User: The target is an ANTAR domain-containing protein from Micromonosporaceae.

Target sequence: MQTALRSRVLIEQAKGVLAERLKLDMAEAFTLLRGDARNHNRRLSDLAQAIVDGTEQIPPATVANPPR

Starting nanobody, numbered sequentially: QVQLQESGGGLVAAGGSLRLSCAASGNITFIYDMGWYRQAPGKERELVASIRSNGRTKYADSVKGRFTISRDNAKNTVYLAMASLKPEDTAVYYCAAEIITLRSGRGVPLTRTRYWGQGTQVTVSS

Predicted complex (target, then binder):
């Protein structure tokens, strides 16, 4: 019970960090978090902890010109 | 690596309709928005329409009321329904997607990158 509650708190905190930094709504932030965890076969709570602890600046979007 | 594949372009008479499709594939974490840009010969590329993951849309004034953008998030696909086409709509239409990737592990920073398709020609004849 305590471990599951701590995991949910971490996930909500990570969603908040992503939403604020990337200007996402909370549903979008959760989709991003789950997508990354799935793509890297990571526990969602471990990824959330890394985001909360290792918060970093969001780099500017990079626009590549199409090939001619 | 992410690839965008457009389809649905071609030659159509003025007043006609076309439906463009663009599917994103590859290592995709989260597509923030998808949309369509166009470039006619001798002109700069311009936004035609975009749609955000939450459904919010934007349209260029020149296409408003004639074009409709839609998105299937499950298929990572965006569509542009083009109606009442005019010769001035003739251009190469490019799909674009802005993708957010968390580079998890070892503190690799978040990235936010715009990807482009190869383009599909739309030609509207008089």
């Amino acid at each position: 019970m305590q471990t599951a509650l701590r995991s949910r708190v971490l996930i909500e905190q990570a969603k908040g960090v992503l939403a604020e930094r990337l200007k996402l709504d909370m549903a979008e932030a959760f989709t991003l978090l789950r997508g990354d965890a799935r793509n890297h076969n990571r526990r969602l709570s471990d990824l959330a902890q890394a985001i909360v602890d290792g918060t970093e600046q969001i780099p500017p979007a990079t626009v590549a010109n199409p090939p001619r | 690596q992410v690839q965008l594949q457009e389809s649905g372009g071609g030659l159509v008479a003025a007043g006609g309709s076309l439906r463009l499709s663009c599917a994103a594939s590859g290592n995709i974490t989260f597509i923030y928005d998808m949309g369509w840009y166009r470039q006619a010969p001798g002109k700069e590329r311009e936004l035609v329409a975009s749609i955000r993951s939450n459904g919010r849309t934007k349209y260029a004034d020149s296409v408003k009321g004639r074009f409709t953008i839609s998105r299937d998030n499950a298929k990572n696909t965006v569509y542009l329904a083009m109606a009442s086409l005019k010769p001035e709509d003739t251009a190469v239409y490019y799909c674009a997607a802005e993708i957010i990737t968390l580079r998890s592990g070892r503190g690799v920073p978040l990235t936010r990158t715009r990807y482009w398709g190869q383009g599909t020609q739309v030609t509207v004849s008089s």

Reply: All structures and outcomes here are computed predictions, untested by experiment.

User: The first trial makes binder swaps N54E, R112S and R114N. N54 hydrogen-bonds to target D25 and E28, R112 to the backbone of target L22 and T62, and R114 to that of T62. What happens?

Reply: Computed binding goes down sharply, and the model cannot place the binder reliably. A glutamate beside two target acids may be repelled, though either lost arginine could also matter.

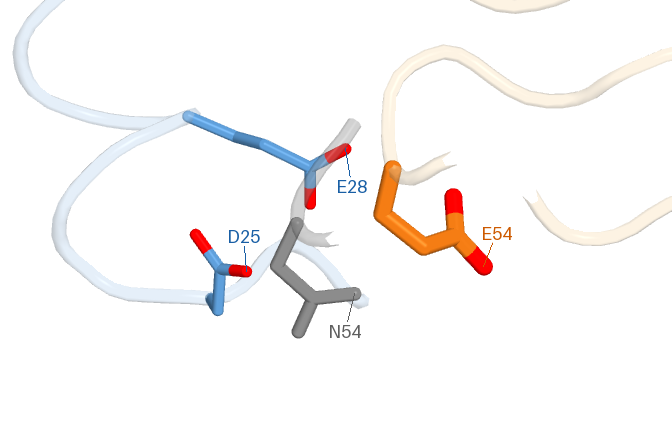
N54E beside target D25 and E28, with the old side chain gray, the new one orange and target residues blue. Each close-up shows one of several predicted models, with close polar atoms joined by dashes; a bond that most other predictions lack is treated as absent in the text.

User: What about R52N, S53K and L102N? R52 forms a salt bridge with target E28 and bonds to K23's backbone, S53 hydrogen-bonds to E28, and L102 lies against target L18, L32 and D36.

Reply: The modelled interaction gets weaker. In a shifted pose, K53 takes over the salt bridge, N52 has no lasting contact, and N102 only grazes target N39. A polar amide probably replaces leucine poorly among hydrophobic neighbors.

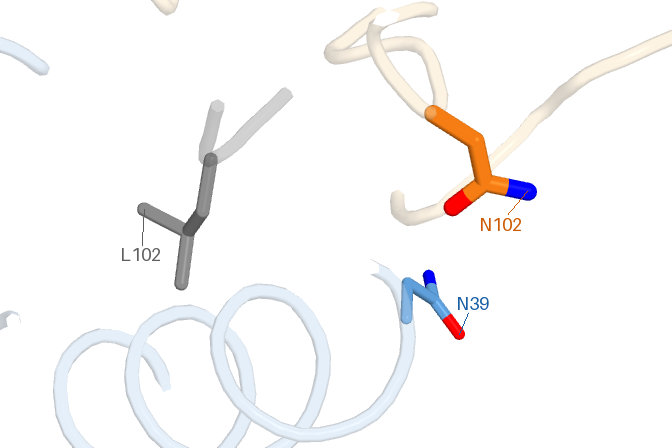
L102N near target N39, with the old binder overlaid on the new pose.

User: And Y32L, K58N and S104G? Binder Y32 rests on target L24, K58 has no regular partner, and S104 hydrogen-bonds to target R42.

Reply: The set is predicted to be deleterious. No dependable pose emerges, so contacts cannot show which swap is responsible.

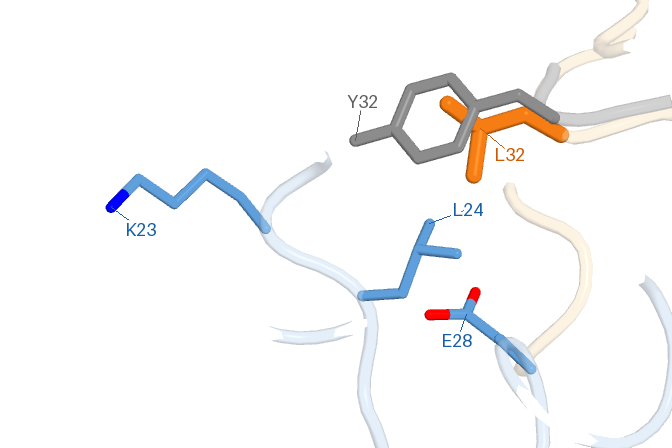
Y32L with target K23, L24 and E28.

User: Next come R52W, R112I and T113S. The arginines bond to target E28 and the backbone of K23, L22 and T62, while T113 just brushes T62.

Reply: They are predicted to destabilize the complex severely, and the binder's placement becomes uncertain. Tryptophan and isoleucine lack arginine's charge, which may contribute.

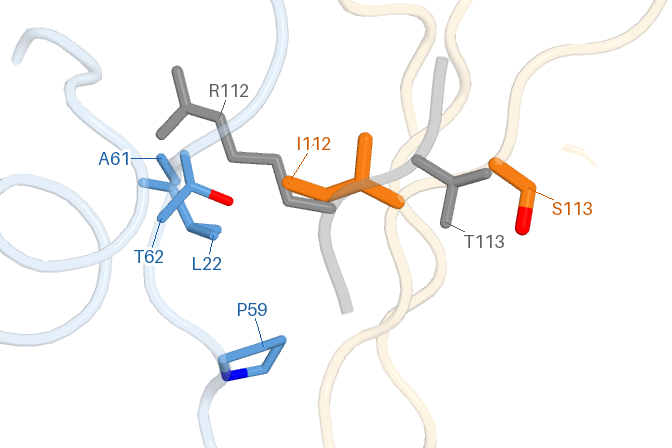
R112I and T113S with target L22, P59, A61 and T62.

User: What do P109R and L110G do in CDR3? P109 skims target E56, and L110 sits against target I58.

Reply: Computed binding goes up substantially, making this the incumbent. R109 finds no consistent partner, G110 only grazes target L22, and the pose moves, costing hydrogen bonds from binder R52, N54 and S104. The contacts don't explain the gain; perhaps removing proline and adding glycine lets the loop settle more comfortably.

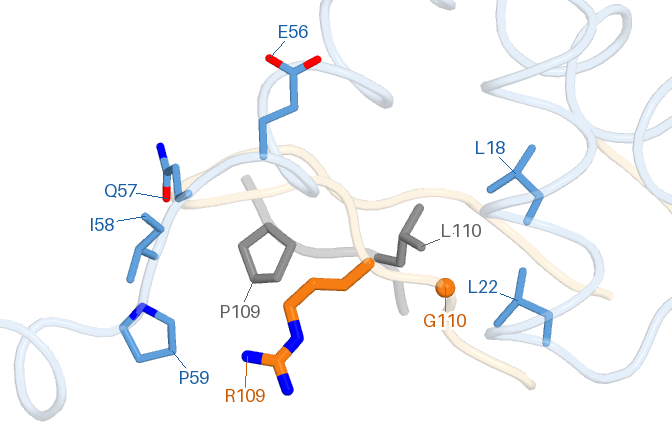
P109R and L110G with target L18, L22 and E56 through P59.

User: On that incumbent, what about N27L, R52A and R112K? N27 hydrogen-bonds to target N39, R52 pairs with target E28, and R112 bonds to the backbone of target L22.

Reply: The modelled interaction gets much weaker. L27 still touches N39 without the hydrogen bond, while A52 and K112 disengage. Binder N54 also loses target D25 and E28, suggesting that the CDR2 contacts depend on one another.

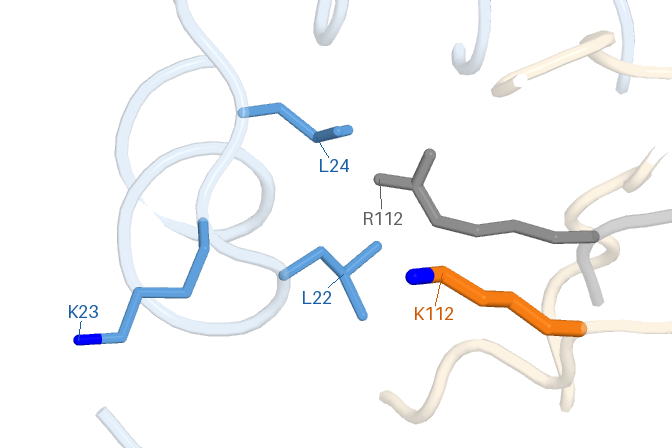
R112K with target L22, K23 and L24.

User: How do L102A and V108Y fare? L102 contacts target L18, L32 and D36; V108 touches target I51 and makes a backbone hydrogen bond with R21.

Reply: Computed binding falls steeply. The binder shifts, A102 has no stable contact, and Y108 lies against D36. Alanine is probably too short to fill the leucine's place, and the bulky tyrosine may displace the loop.

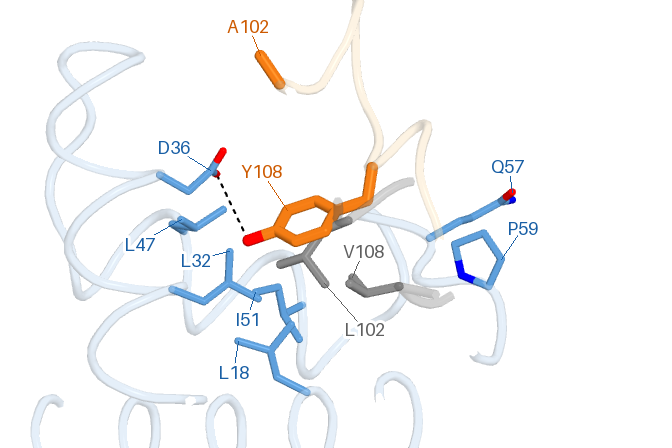
L102A and V108Y near target L18, L32, D36 and I51.

User: Suppose the swaps are T29I and R109P. T29 lies against target G35 and D36 and hydrogen-bonds to N39; R109 has no regular partner.

Reply: The pair is predicted to destabilize the complex. I29 keeps those neighbors, and the restored proline touches target Q57, but binder positions 27, 28 and 29 all lose their hydrogen bonds to N39 as the pose changes. That loss or a stiffer CDR3 could outweigh the contacts gained elsewhere.

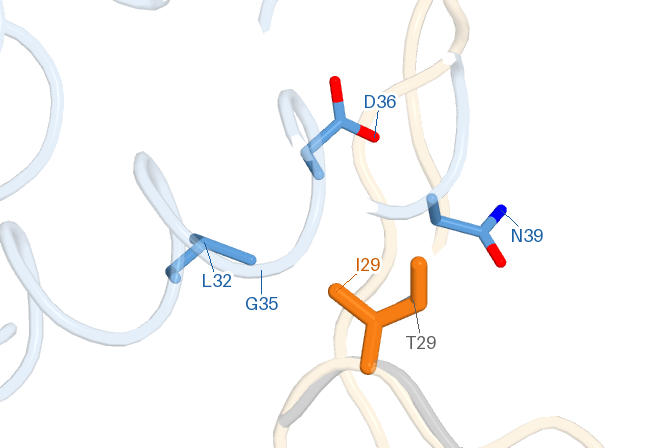
T29I with target L32, G35, D36 and N39.

User: What about N27S and R112Y? The old residues hydrogen-bond to target N39 and the backbone of target L22, respectively.

Reply: Computed binding goes down. S27 hardly reaches N39, and binder N54 loses its bond to target D25 in the altered pose. Y112 retains the L22 bond, so keeping it does not guarantee a good outcome.

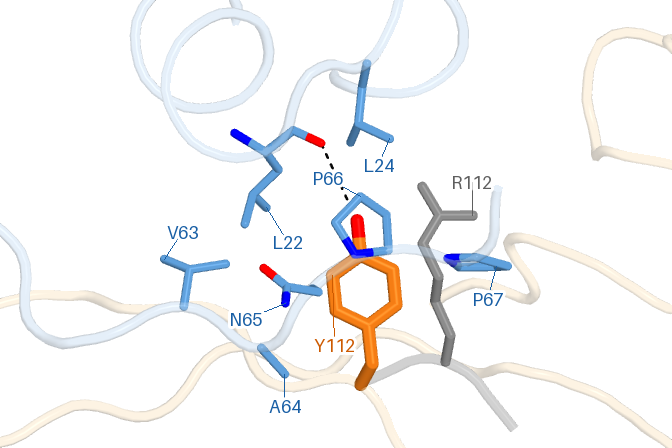
R112Y with target L22, L24 and V63 through P67.

User: And T29N with L102V? T29 meets target G35, D36 and N39, while L102 spans target L18, L32 and D36.

Reply: These are predicted to be strongly deleterious. The pose shifts, and N29 bonds to N39 but leaves G35 and D36. V102 no longer reaches L18, hinting that side-chain length matters as well as hydrophobicity.

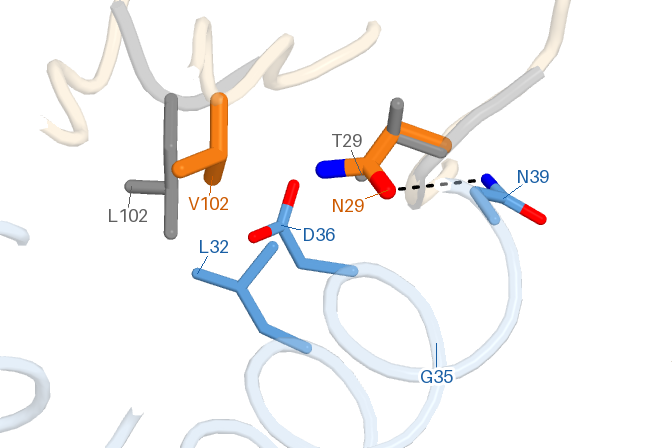
T29N and L102V with target L32, G35, D36 and N39.

User: What follows from G110Q and R112P? G110 lightly touches target L22, and R112 bonds to its backbone.

Reply: The modelled interaction weakens. Neither new residue holds a contact, and binder V108 leaves target I51 as the pose moves. Both swaps restrict the backbone, which may hinder the loop's fit.

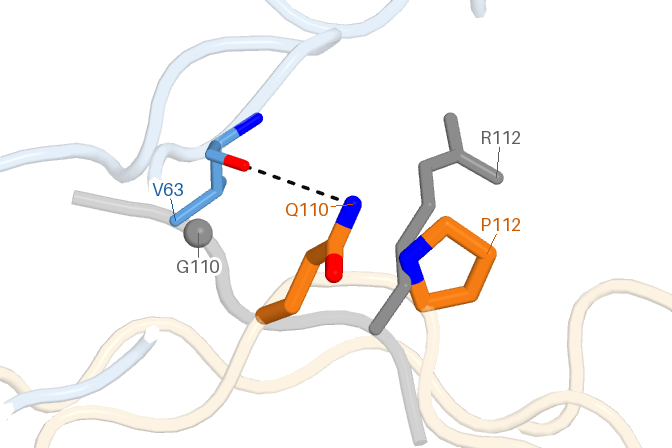
G110Q and R112P with target V63.

User: Then I100F and R112L? I100 rests against target L32, and R112 bonds to the backbone of target L22.

Reply: Computed binding drops a long way, with no trustworthy pose. Phenylalanine might crowd the helix surface, but its effect cannot be separated from removing the arginine.

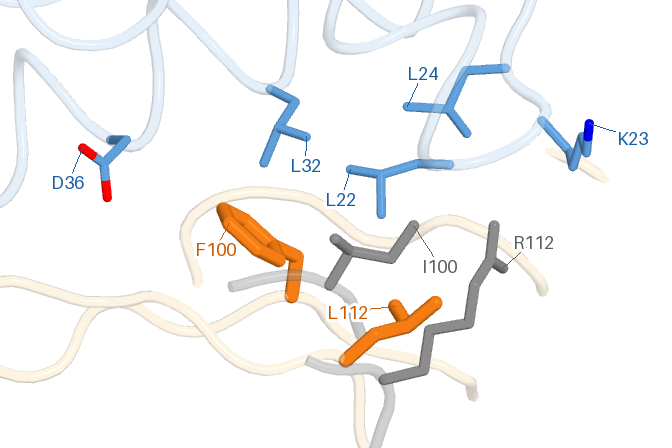
I100F and R112L near target L22 and L32, with the variant overlaid on the earlier pose.

User: How about N54G and E98N? N54 hydrogen-bonds to target D25 and lies against E28; binder E98 has no persistent contact.

Reply: A large destabilization of the complex is predicted. G54 only brushes E28, and N98 remains unengaged. Losing the D25 bond is the visible explanation, although E98 could help shape the binder itself.

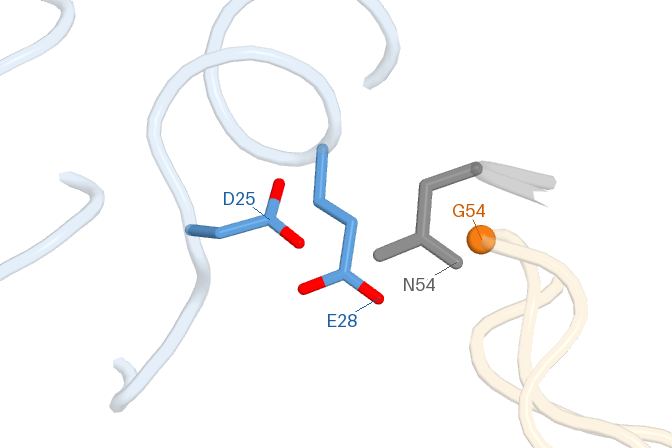
N54G with target D25 and E28.

User: R52K and R112K both keep a positive charge. The arginines engage target E28 and the backbone of target L22. What is predicted?

Reply: The modelled interaction becomes far weaker. Neither lysine keeps its partner, the binder moves, and its N54 loses target D25 and E28. At one or both positions, arginine's longer reach and multiple hydrogen-bond donors probably matter beyond charge.

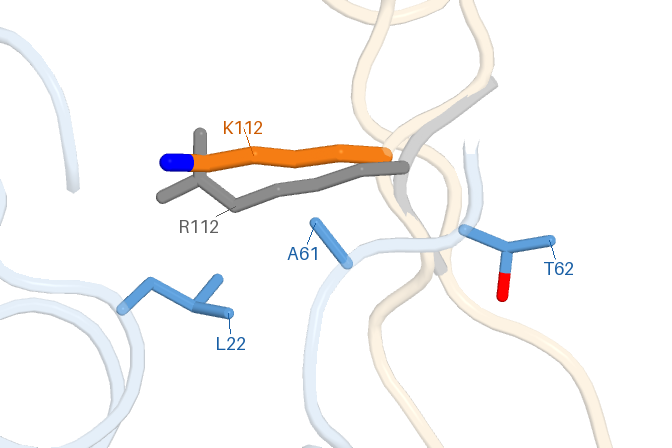
R112K with target L22, A61 and T62.

User: What about T29D and L102H? T29 sits by target G35, D36 and N39, and L102 by target L18, L32 and D36.

Reply: They are predicted to be highly deleterious. In a changed pose, D29 lies near the like-charged D36, and H102 merely grazes target H40. Repulsion and lost hydrophobic packing are both plausible causes.

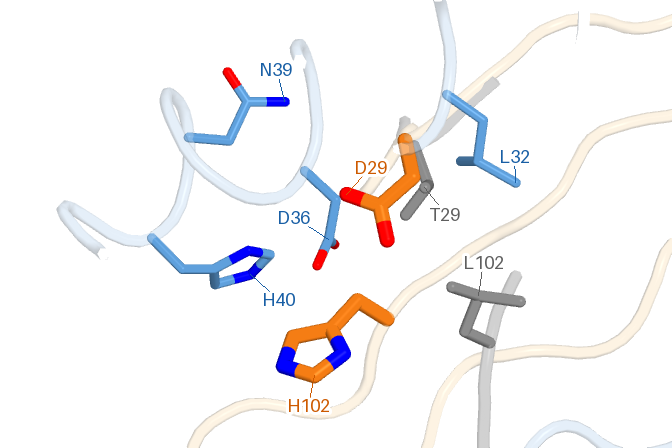
T29D and L102H with target L32, D36, N39 and H40.

User: And T29V with N54G? T29 hydrogen-bonds to target N39 and N54 to target D25.

Reply: Computed binding goes down heavily. V29 still touches target G35 and D36 but has no hydroxyl for N39, and G54 scarcely meets target E28. The shifted pose adds a salt bridge from binder R109 to target E56, apparently too little to offset the lost bonds.

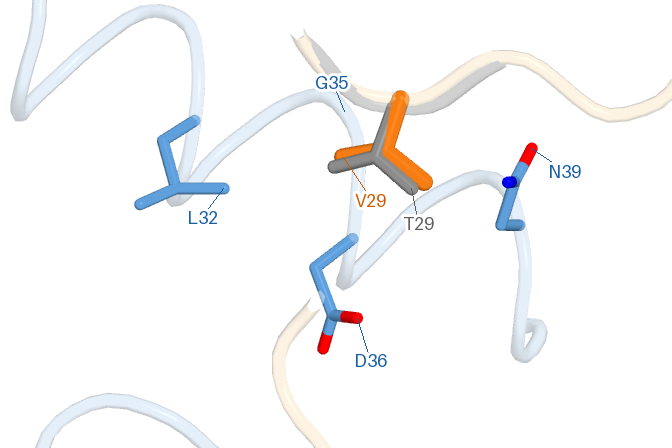
T29V with target L32, G35, D36 and N39.

User: What do F30V and R52K do? F30 nestles among target L24, E28, T31 and L32, and R52 pairs with E28.

Reply: The pair is predicted to destabilize the complex greatly, leaving the pose unresolved. Valine probably cannot cover the ring's patch, though R52K also appears in an earlier large loss.

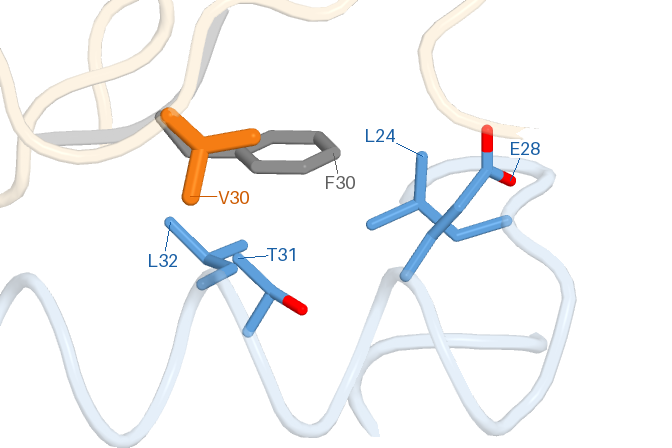
F30V with target L24, E28, T31 and L32.

User: Consider T29S, S104G and V108G. T29 contacts target G35, D36 and N39, S104 now has no steady partner, and V108 contacts target R21 and I51.

Reply: This set is predicted to be beneficial and becomes the incumbent. S29 hydrogen-bonds to both D36 and N39. As the pose shifts, G104's backbone bonds to target D36, R42 and E56, and G108 pairs backbone to backbone with target Q57, although binder N27 and I28 lose their N39 bonds. The glycines plausibly let CDR3 approach more closely. S104G also appears in an earlier losing set, so no swap earns the credit alone.

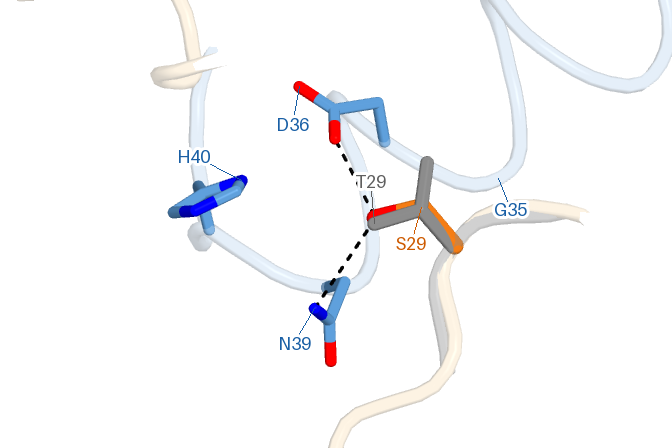
T29S with target G35, D36, N39 and H40.

User: From there, what about I28L and T113W? Binder I28 only brushes target N39, and T113 only brushes target V63.

Reply: The modelled interaction gets stronger, and both swaps are kept. L28 remains marginal, while W113 lies along target A64, N65, P66 and P67. Binder R114 gains a backbone bond with A64, and Y115 meets P66. Aromatic rings suit proline-rich surfaces, so tryptophan is the likelier contributor, though it is not tested alone.

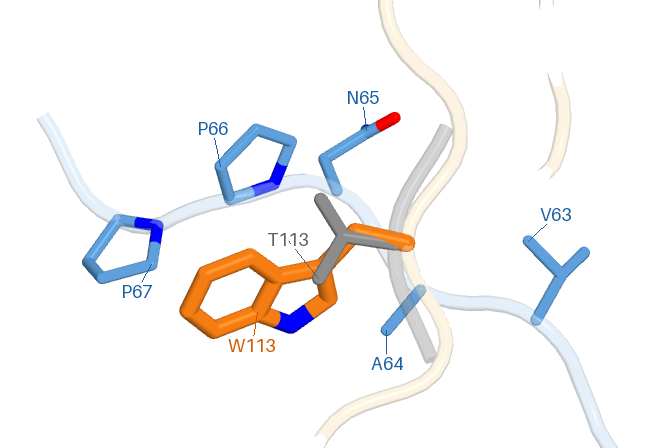
T113W with target V63 through P67.

User: Which design is best overall, and what does this target want?

Reply: The latest incumbent is best, carrying I28L, T29S, S104G, V108G, P109R, L110G and T113W. Its predicted binding is far stronger than the start's, with a confidently modelled interface.

Its sequence is: QVQLQESGGGLVAAGGSLRLSCAASGNLSFIYDMGWYRQAPGKERELVASIRSNGRTKYADSVKGRFTISRDNAKNTVYLAMASLKPEDTAVYYCAAEIITLRGGRGGRGTRWRYWGQGTQVTVSS

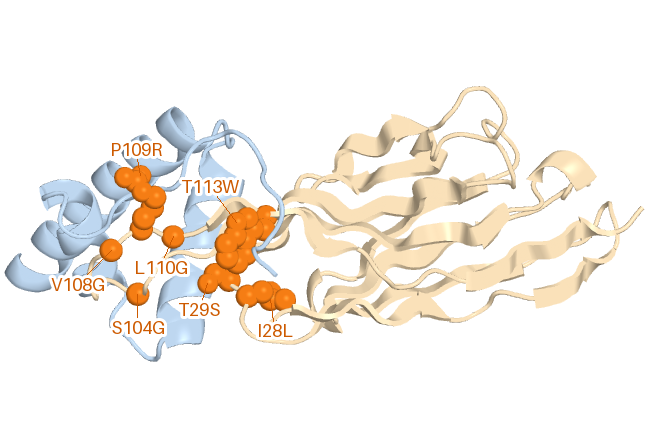
The final complex, with the target pale blue, the binder pale orange and changed side chains as orange spheres.

The swaps come in groups, so preferences at single positions are inferences. The predictions favor a hydrophobic center, with binder F30, Y32, I100 and L102 covering target L18, L22, L24 and L32. Beside it, acidic target D25 and E28 suit binder R52, S53 and N54, and a small hydroxyl side chain at binder position 29 serves target D36 and N39.

In CDR3, they favor glycines at 104, 108 and 110, in a loop whose backbone bonds to target D36, R42, E56 and Q57, with binder R109 against Q57 and P59. They also favor arginine at 112, reaching the backbone of target L22 and A61, and tryptophan at 113 along the target's proline-rich tail.

The predictions argue against acids at binder positions 29 or 54, shorter or polar residues at 102, prolines at 109 or 112, and replacing R52 or R112, even with lysine.